# Editing a minibinder against a Variovorax RES domain

A lysine on a helix stood out at this site, where the other residues belonged to strands and a loop and many were hydrophobic. The target was a RES domain-containing protein from an unclassified Variovorax, possibly a single domain of it, and the binder was a 69-residue minibinder.

Target sequence: MPTHFLAYHATVAREDFLRFELSDDVGYHFGSKDTANRRLEHLLQGGDEDDVEGARILPCLLTMQNPLRMPDCHTWTLNNLIPALRDAGVISAEQSDALWDEGYLDQAGFQALLEGAGYDAVIYRNETEGGGDSYLMLDADRIEFALTKAPETNR

Starting binder: SRHLLKKILIVAEIMVSDNDFTNDEVNQLLGQSEPMYKVYQKYLKEYGPENEEKVKEKVIEEMKKVLAQ

The two are predicted to dock like this:
């Protein structure tokens, strides 16, 4: 049976979007309402008026079959991620060495590593940004907007 | 679609059970689906707006029965 979580994504995108996009961090991150609002505050620190106008949190329904529990990796970049994946048993020492040699891991590669170990998402504790669990989704098809609207036209 | 309605119902159950959601957010969710909106209007008329928790519970209960068919 799949497990469902209702969680929030912070965005400053002025236009509605149908699908989550790649970022420098691996995966798509979601949290409690409080966590998402704290993330939004960080996104607005640059003072950009377009960011202020687009600022909102989006409630989403997340569907997970077999999530992996991980520590908070802070920045979800390779140097923090490899030790966490090793500790969780997701990657072997050989895979760790290969990742260090490559120096790069995109979302497709991260998804393949987790799926190869039998996982389809991550649940992690996020005490710094309001506490409680946060969620890292790998497959945009497992993310649905909870408050469904037709996308606004760009006119 | 039946899939979209199932997802909306799952969200509704989480929102109703969780103290982190406002009544406005729950009402916005219930109003996004014509089948759920019609059921909501039925129970709102039957129980009145002062009994909104009961109305929401009845909406969820009835929509579960609809989806089970």
């Amino acid at each position: 049976m799949p497990t469902h979580f209702l969680a929030y994504h912070a965005t400053v995108a002025r236009e509605d979007f149908l699908r989550f996009e790649l970022s420098d961090d691996v995966g798509y991150h979601f949290g409690s309402k409080d966590t998402a609002n704290r993330r939004l505050e960080h996104l607005l620190q640059g003072g950009d008026e377009d960011d202020v106008e687009g600022a909102r949190i989006l409630p989403c329904l997340l569907t997970m079959q077999n999530p992996l529990r991980m520590p908070d990796c802070h920045t979800w970049t390779l140097n923090n991620l490899i030790p966490a994946l090793r500790d969780a048993g997701v990657i072997s020492a050989e895979q760790s060495d290969a990742l260090w040699d490559e120096g790069y891991l995109d979302q497709a590669g991260f998804q393949a590593l987790l799926e190869g170990a039998g996982y389809d998402a991550v649940i992690y504790r996020n005490e710094t940004e309001g506490g409680g669990d946060s969620y890292l989704m790998l497959d945009a098809d497992r993310i649905e907007f909870a408050l469904t609207k037709a996308p606004e036209t760009n006119r | 679609s039946r899939h979209l309605l199932k997802k909306i119902l799952i969200v509704a159950e989480i929102m109703v059970s969780d103290n982190d959601f406002t009544n406005d957010e729950v009402n916005q969710l219930l109003g996004q689906s014509e089948p759920m909106y019609k059921v909501y209007q039925k129970y709102l008329k039957e129980y009145g707006p002062e009994n909104e928790e009961k109305v929401k519970e009845k909406v969820i209960e009835e929509m579960k029965k609809v989806l089970a068919q």

All structures and outcomes here were computed, and no affinity was measured.

That lysine, target K33, began in a salt bridge with binder E25. The binder's first helix laid I10, V11, I14 and M15 across a patch formed by target H4, L6, L61 and A146, with binder K7 against target E144. Binder F21 reached from a loop to target L6 and Y8, while Q28, L29 and Q32 on the second helix gathered around target L147. Each variant was compared with the baseline, the best design up to that point, and all edits were to the binder.

## Q28E

A note on Q28E: predicted binding stayed put. Glutamine had rested against target L147, whereas glutamate, similar in size but charged, only grazed it. That contact was apparently worth little, and the starting design remained the baseline.

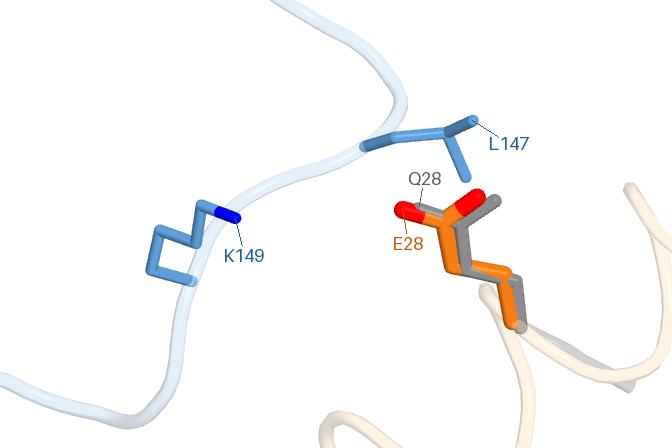
Q28E beside target L147 and K149, with the old side chain in gray, the new one in orange and target residues in blue. Here and below, any dashes link polar atoms that lie close in one sampled model; a bond that most other predictions lack is treated as absent in the text.

## E25Y and Q28F

Together, E25Y and Q28F weakened predicted binding. Tyrosine could not keep the salt bridge to target K33, and phenylalanine put a rigid ring where glutamine had met target L147. The variant could not be placed reliably on the target. Either edit might have been responsible, and both were dropped.

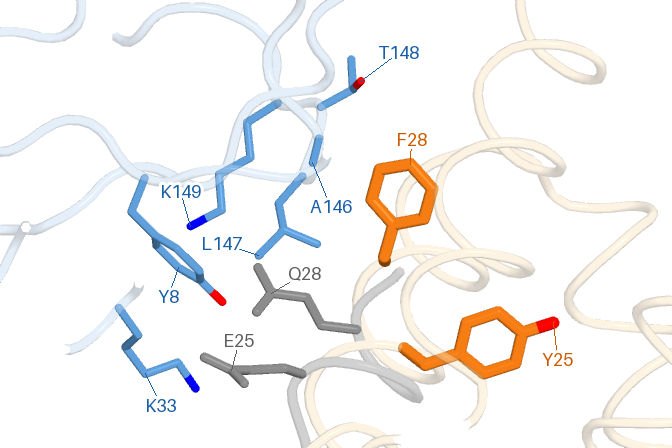
E25Y and Q28F overlaid on the earlier pose, near target Y8, K33 and L147.

## F21E

As I read the prediction, F21E was a loss for binding. The loop phenylalanine had leaned on target L6 and Y8, and with glutamate no dependable binding arrangement emerged. A carboxylate is costly to pull away from water, which probably made it a poor neighbor for these residues.

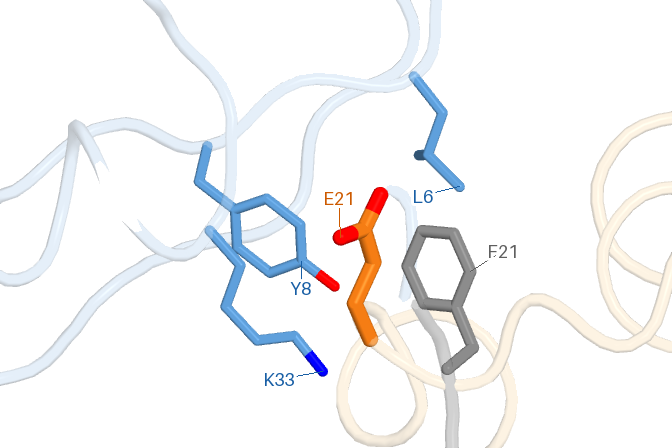
F21E overlaid on the earlier pose, with target L6, Y8 and K33.

## D20E and E25R

The variant with D20E and E25R was expected to bind more weakly than the baseline. Binder D20, in the loop, had only brushed target K33, while E25 had paired with its charge. Arginine could have turned that attraction into repulsion, but the new geometry was uncertain and D20E came with it. Neither edit was kept.

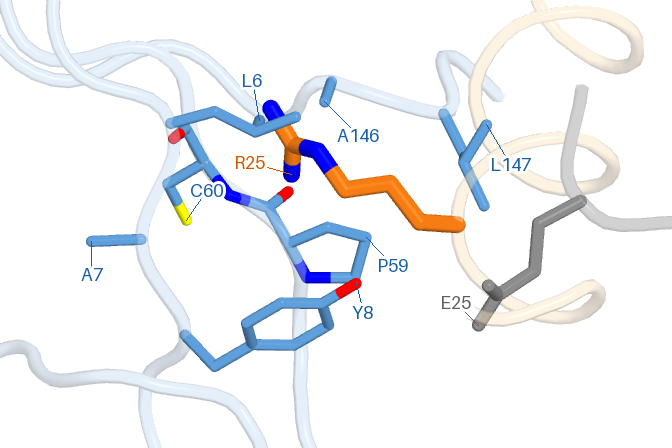
E25R overlaid on the earlier pose, with target L6, Y8 and L147.

## I10F

With I10F, predicted binding suffered. Isoleucine on the first helix had fitted against target H4 and L61, and the variant found no convincing fit. Phenylalanine is also hydrophobic, so its larger, flatter shape was the likelier problem.

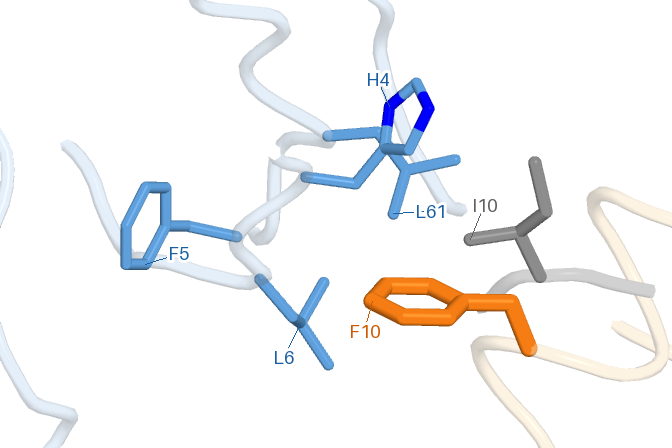
I10F with target H4, F5, L6 and L61.

## L4F and E25P

For L4F with E25P, predicted binding went down, and the complex became uncertain. Binder L4 had made only glancing contact with target T148. Proline at 25 removed the charge that paired with target K33 and may also have disturbed the second helix, though the two edits could not be judged separately.

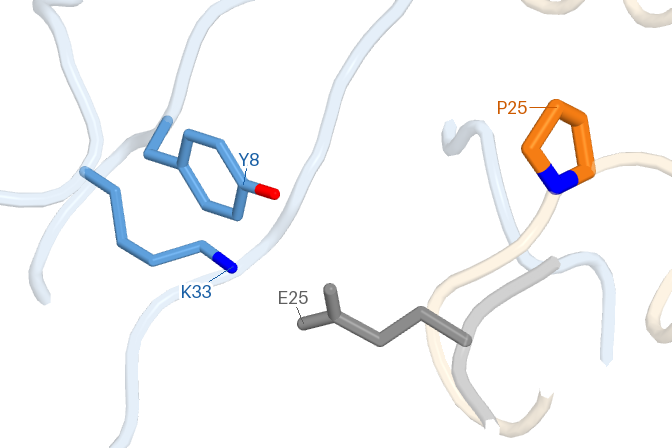
E25P overlaid on the earlier pose, near target Y8 and K33.

## M15H and L29E

M15H and L29E weakened modelled binding. Binder M15 had covered target L6, and L29 had covered target L147. Both replacements offered a polar group to a leucine side chain, which cannot hydrogen-bond. That plausibly explained why no clear docking survived, without showing which edit mattered more.

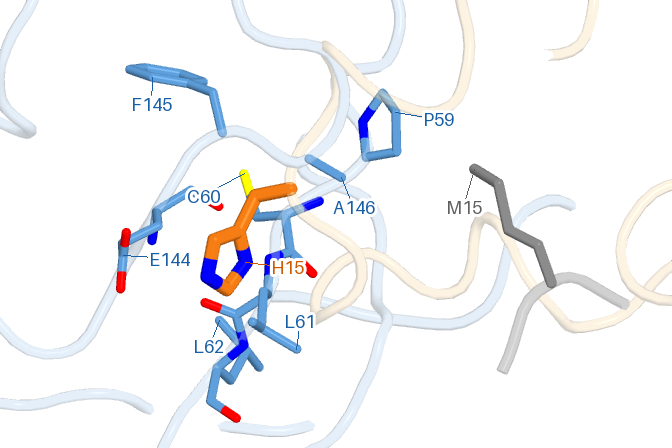
M15H overlaid on the earlier pose, with target L61, E144 and A146.

## Q28Y

I read Q28Y as a predicted loss for binding. Tyrosine replaced the glutamine beside target L147, leaving the binder's placement in doubt. Since glutamate had been tolerated here, the trouble was probably aromatic bulk, which would also fit the earlier variant containing Q28F.

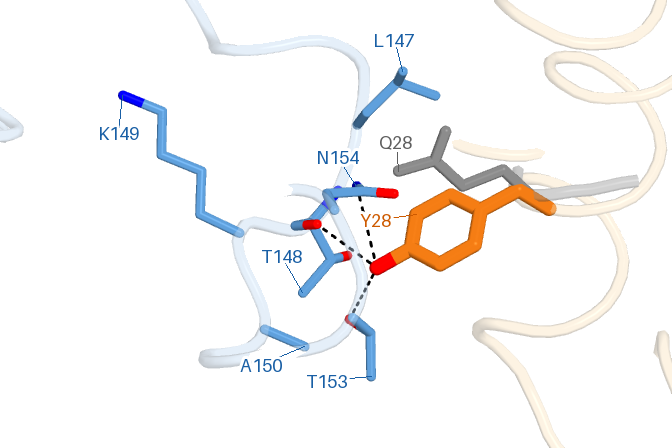
Q28Y beside target L147, T148 and K149.

## I10Y and T22S

The I10Y and T22S variant was predicted to bind less well than the baseline, and it gave no trustworthy pose. Binder T22, in the loop, had scarcely reached target K33. Tyrosine at 10 again brought a ring toward target H4 and L61, so the result echoed I10F, although T22S may have contributed.

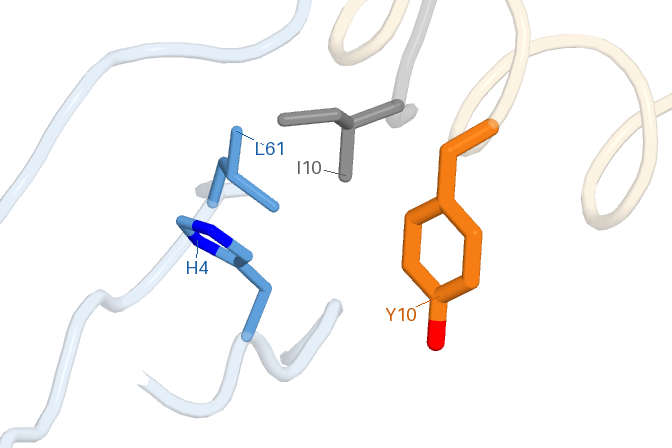
I10Y with target H4 and L61.

## V11N

On the matter of V11N, computed binding suffered. Valine had nestled among target L6, L61 and A146, at the center of the hydrophobic patch. The asparagine variant did not settle on the target, perhaps because an amide would lack hydrogen-bond partners there.

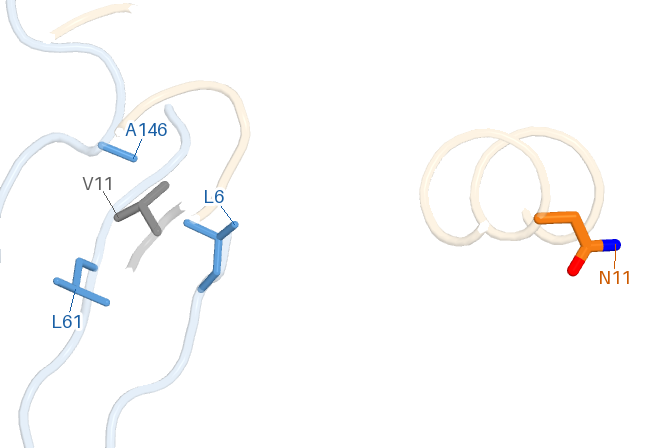
V11N overlaid on the earlier pose, among target L6, L61 and A146.

## V11Q and I14F

With V11Q and I14F, predicted binding went down. Glutamine put another amide in the valine's nonpolar surroundings, while phenylalanine enlarged a residue that had lain against target L6. The new contacts could not be established, and polarity, crowding or both may have been responsible. The baseline was still the starting design.

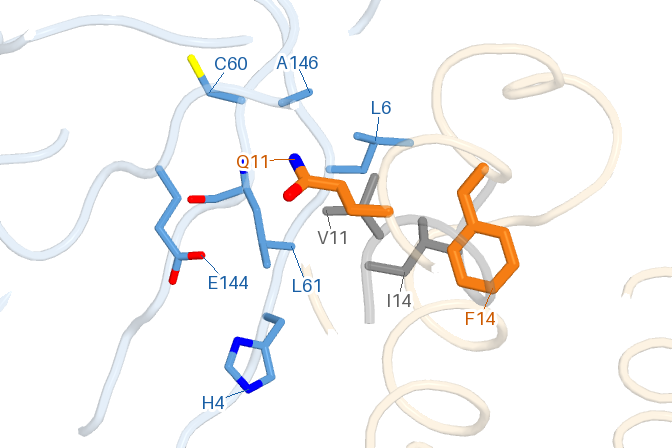
V11Q and I14F with target H4, L6, L61 and A146.

## K6E and L30F

K6E and L30F greatly strengthened predicted binding, and both entered the baseline. Neither position touched the target consistently, before or after, but contacts changed elsewhere. Binder K7 gained a hydrogen bond to the backbone of target T148, binder E25 came against target L147, and binder Q32 moved its hydrogen bond from the backbone of target T148 to that of K149. Meanwhile, binder M15 loosened from target L6, and binder F21 from target Y8.

A charge reversal on the first helix and a larger side chain on the second may have altered how the helices sat together. That was only an inference, and neither edit was tested alone.

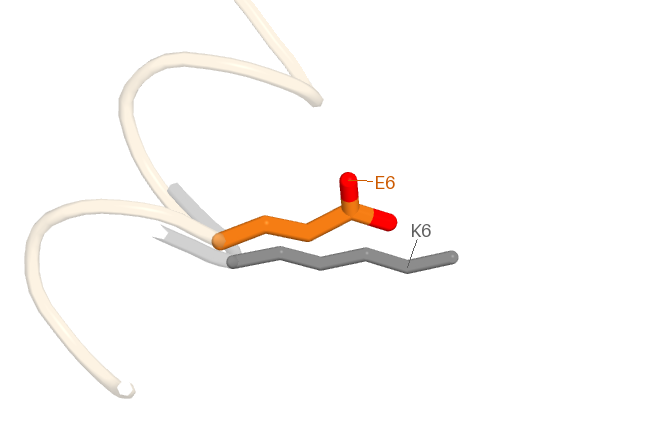
K6E, with no target residue close enough to be drawn.

## F21Y

To my eye, F21Y was a predicted gain for binding, and it was carried forward. Tyrosine rested on target L6 just as phenylalanine had. No hydrogen bond from its hydroxyl to the target appeared, so the contacts did not explain the improvement.

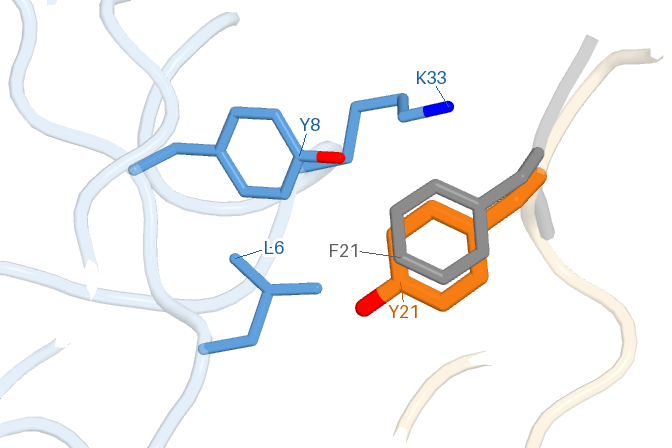
F21Y with target L6, Y8 and K33.

## L29F and Q32M

The L29F and Q32M variant was expected to bind far more weakly than the baseline. Binder L29 had lain against target L147. Binder Q32 had touched target L147 and T148 and, in this baseline, hydrogen-bonded to the backbone of target A146. Methionine could not replace that amide, and phenylalanine may have crowded the loop. No credible pose remained, and both edits were discarded.

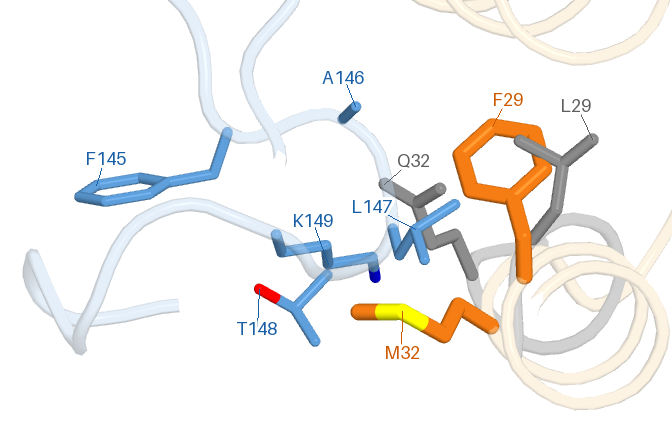
L29F and Q32M overlaid on the earlier pose, along target A146, L147 and T148.

## M15I

With M15I, modelled binding suffered badly. Methionine had only skimmed target L6 and L147, and isoleucine actually made firmer contact with L6. However, the whole binder shifted: K7 lost its hydrogen bond to the backbone of target T148, V11 left target A146, and E25 left target L147. The stiffer, branched side chain seemed to gain its local contact at the expense of the wider interface, so methionine stayed.

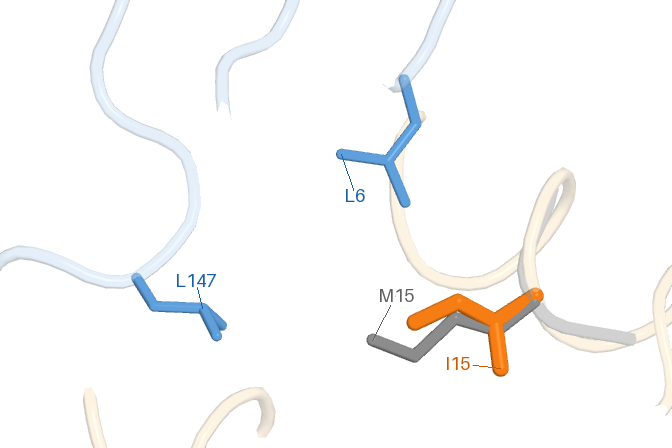
M15I with target L6 and L147.

## Q32I

For Q32I, predicted binding went down sharply, with no secure placement on the target. Isoleucine could offer nonpolar surface to target L147 and T148, but no side-chain hydrogen bond to the backbone of target A146. This single edit showed that position 32 was sensitive in its own right, probably because the glutamine's amide anchored the second helix.

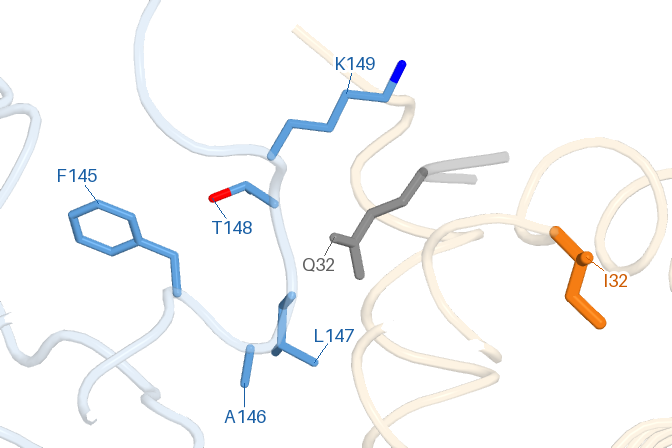
Q32I overlaid on the earlier pose, along target A146, L147 and T148.

## Y21I

Y21I strengthened predicted binding and joined the baseline. Tyrosine had rested on target L6, whereas isoleucine only lightly touched target L6, Y8 and K33. These contacts did not account for the gain. They did show that the model needed no ring here, making charge a likelier explanation for the earlier F21E result.

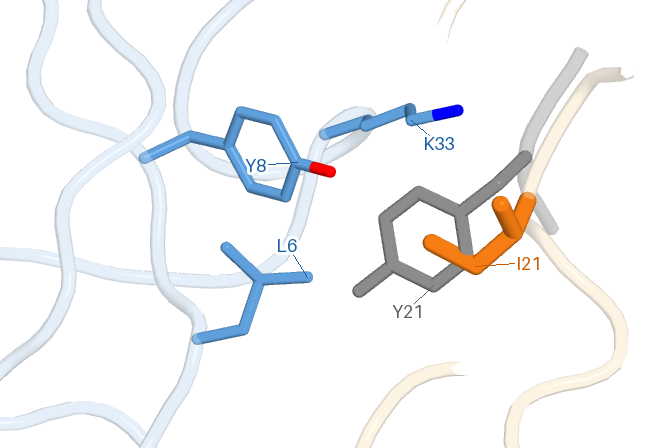
Y21I with target L6, Y8 and K33.

## What this target wants from a binder

The best design carried K6E, L30F and F21I, the last reached by way of tyrosine. It was predicted to bind far better than the start, with a confidently modelled interface.

Final binder: SRHLLEKILIVAEIMVSDNDITNDEVNQLFGQSEPMYKVYQKYLKEYGPENEEKVKEKVIEEMKKVLAQ

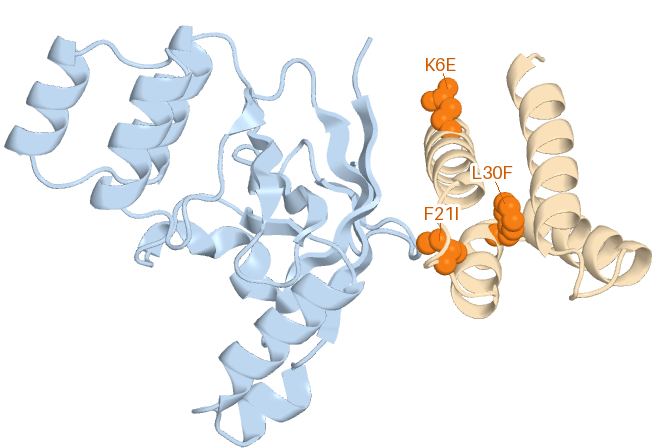
The final complex, with the target in pale blue, the binder in pale orange and side chains that differ from the start as orange spheres.

The predictions favored aliphatic side chains over target H4, L6, L61 and A146, supplied by binder I10, V11 and I14, with flexible M15 beside them. Rings at 10, amides at 11 and isoleucine at 15 all appeared in poorer variants. At binder position 21, uncharged residues suited the site, and isoleucine fared best.

Polar contacts framed this patch. Binder H3 hydrogen-bonded to target E144, and binder K7 to the backbone of target F145 and T148. The predictions favored glutamine at 32, which bonded to the backbone of target A146 and, with binder L29, flanked target L147. They also favored keeping E25 opposite target K33, although it was only ever replaced alongside another edit. Position 28 accepted glutamine or glutamate, and E6 and F30 helped as a pair without steady target contact.

The changes to avoid, by these predictions, were a negative charge at 21, aromatic bulk at 10 or 28, and any edit that cost the binder its hydrogen bonds to the backbone of the target's loop.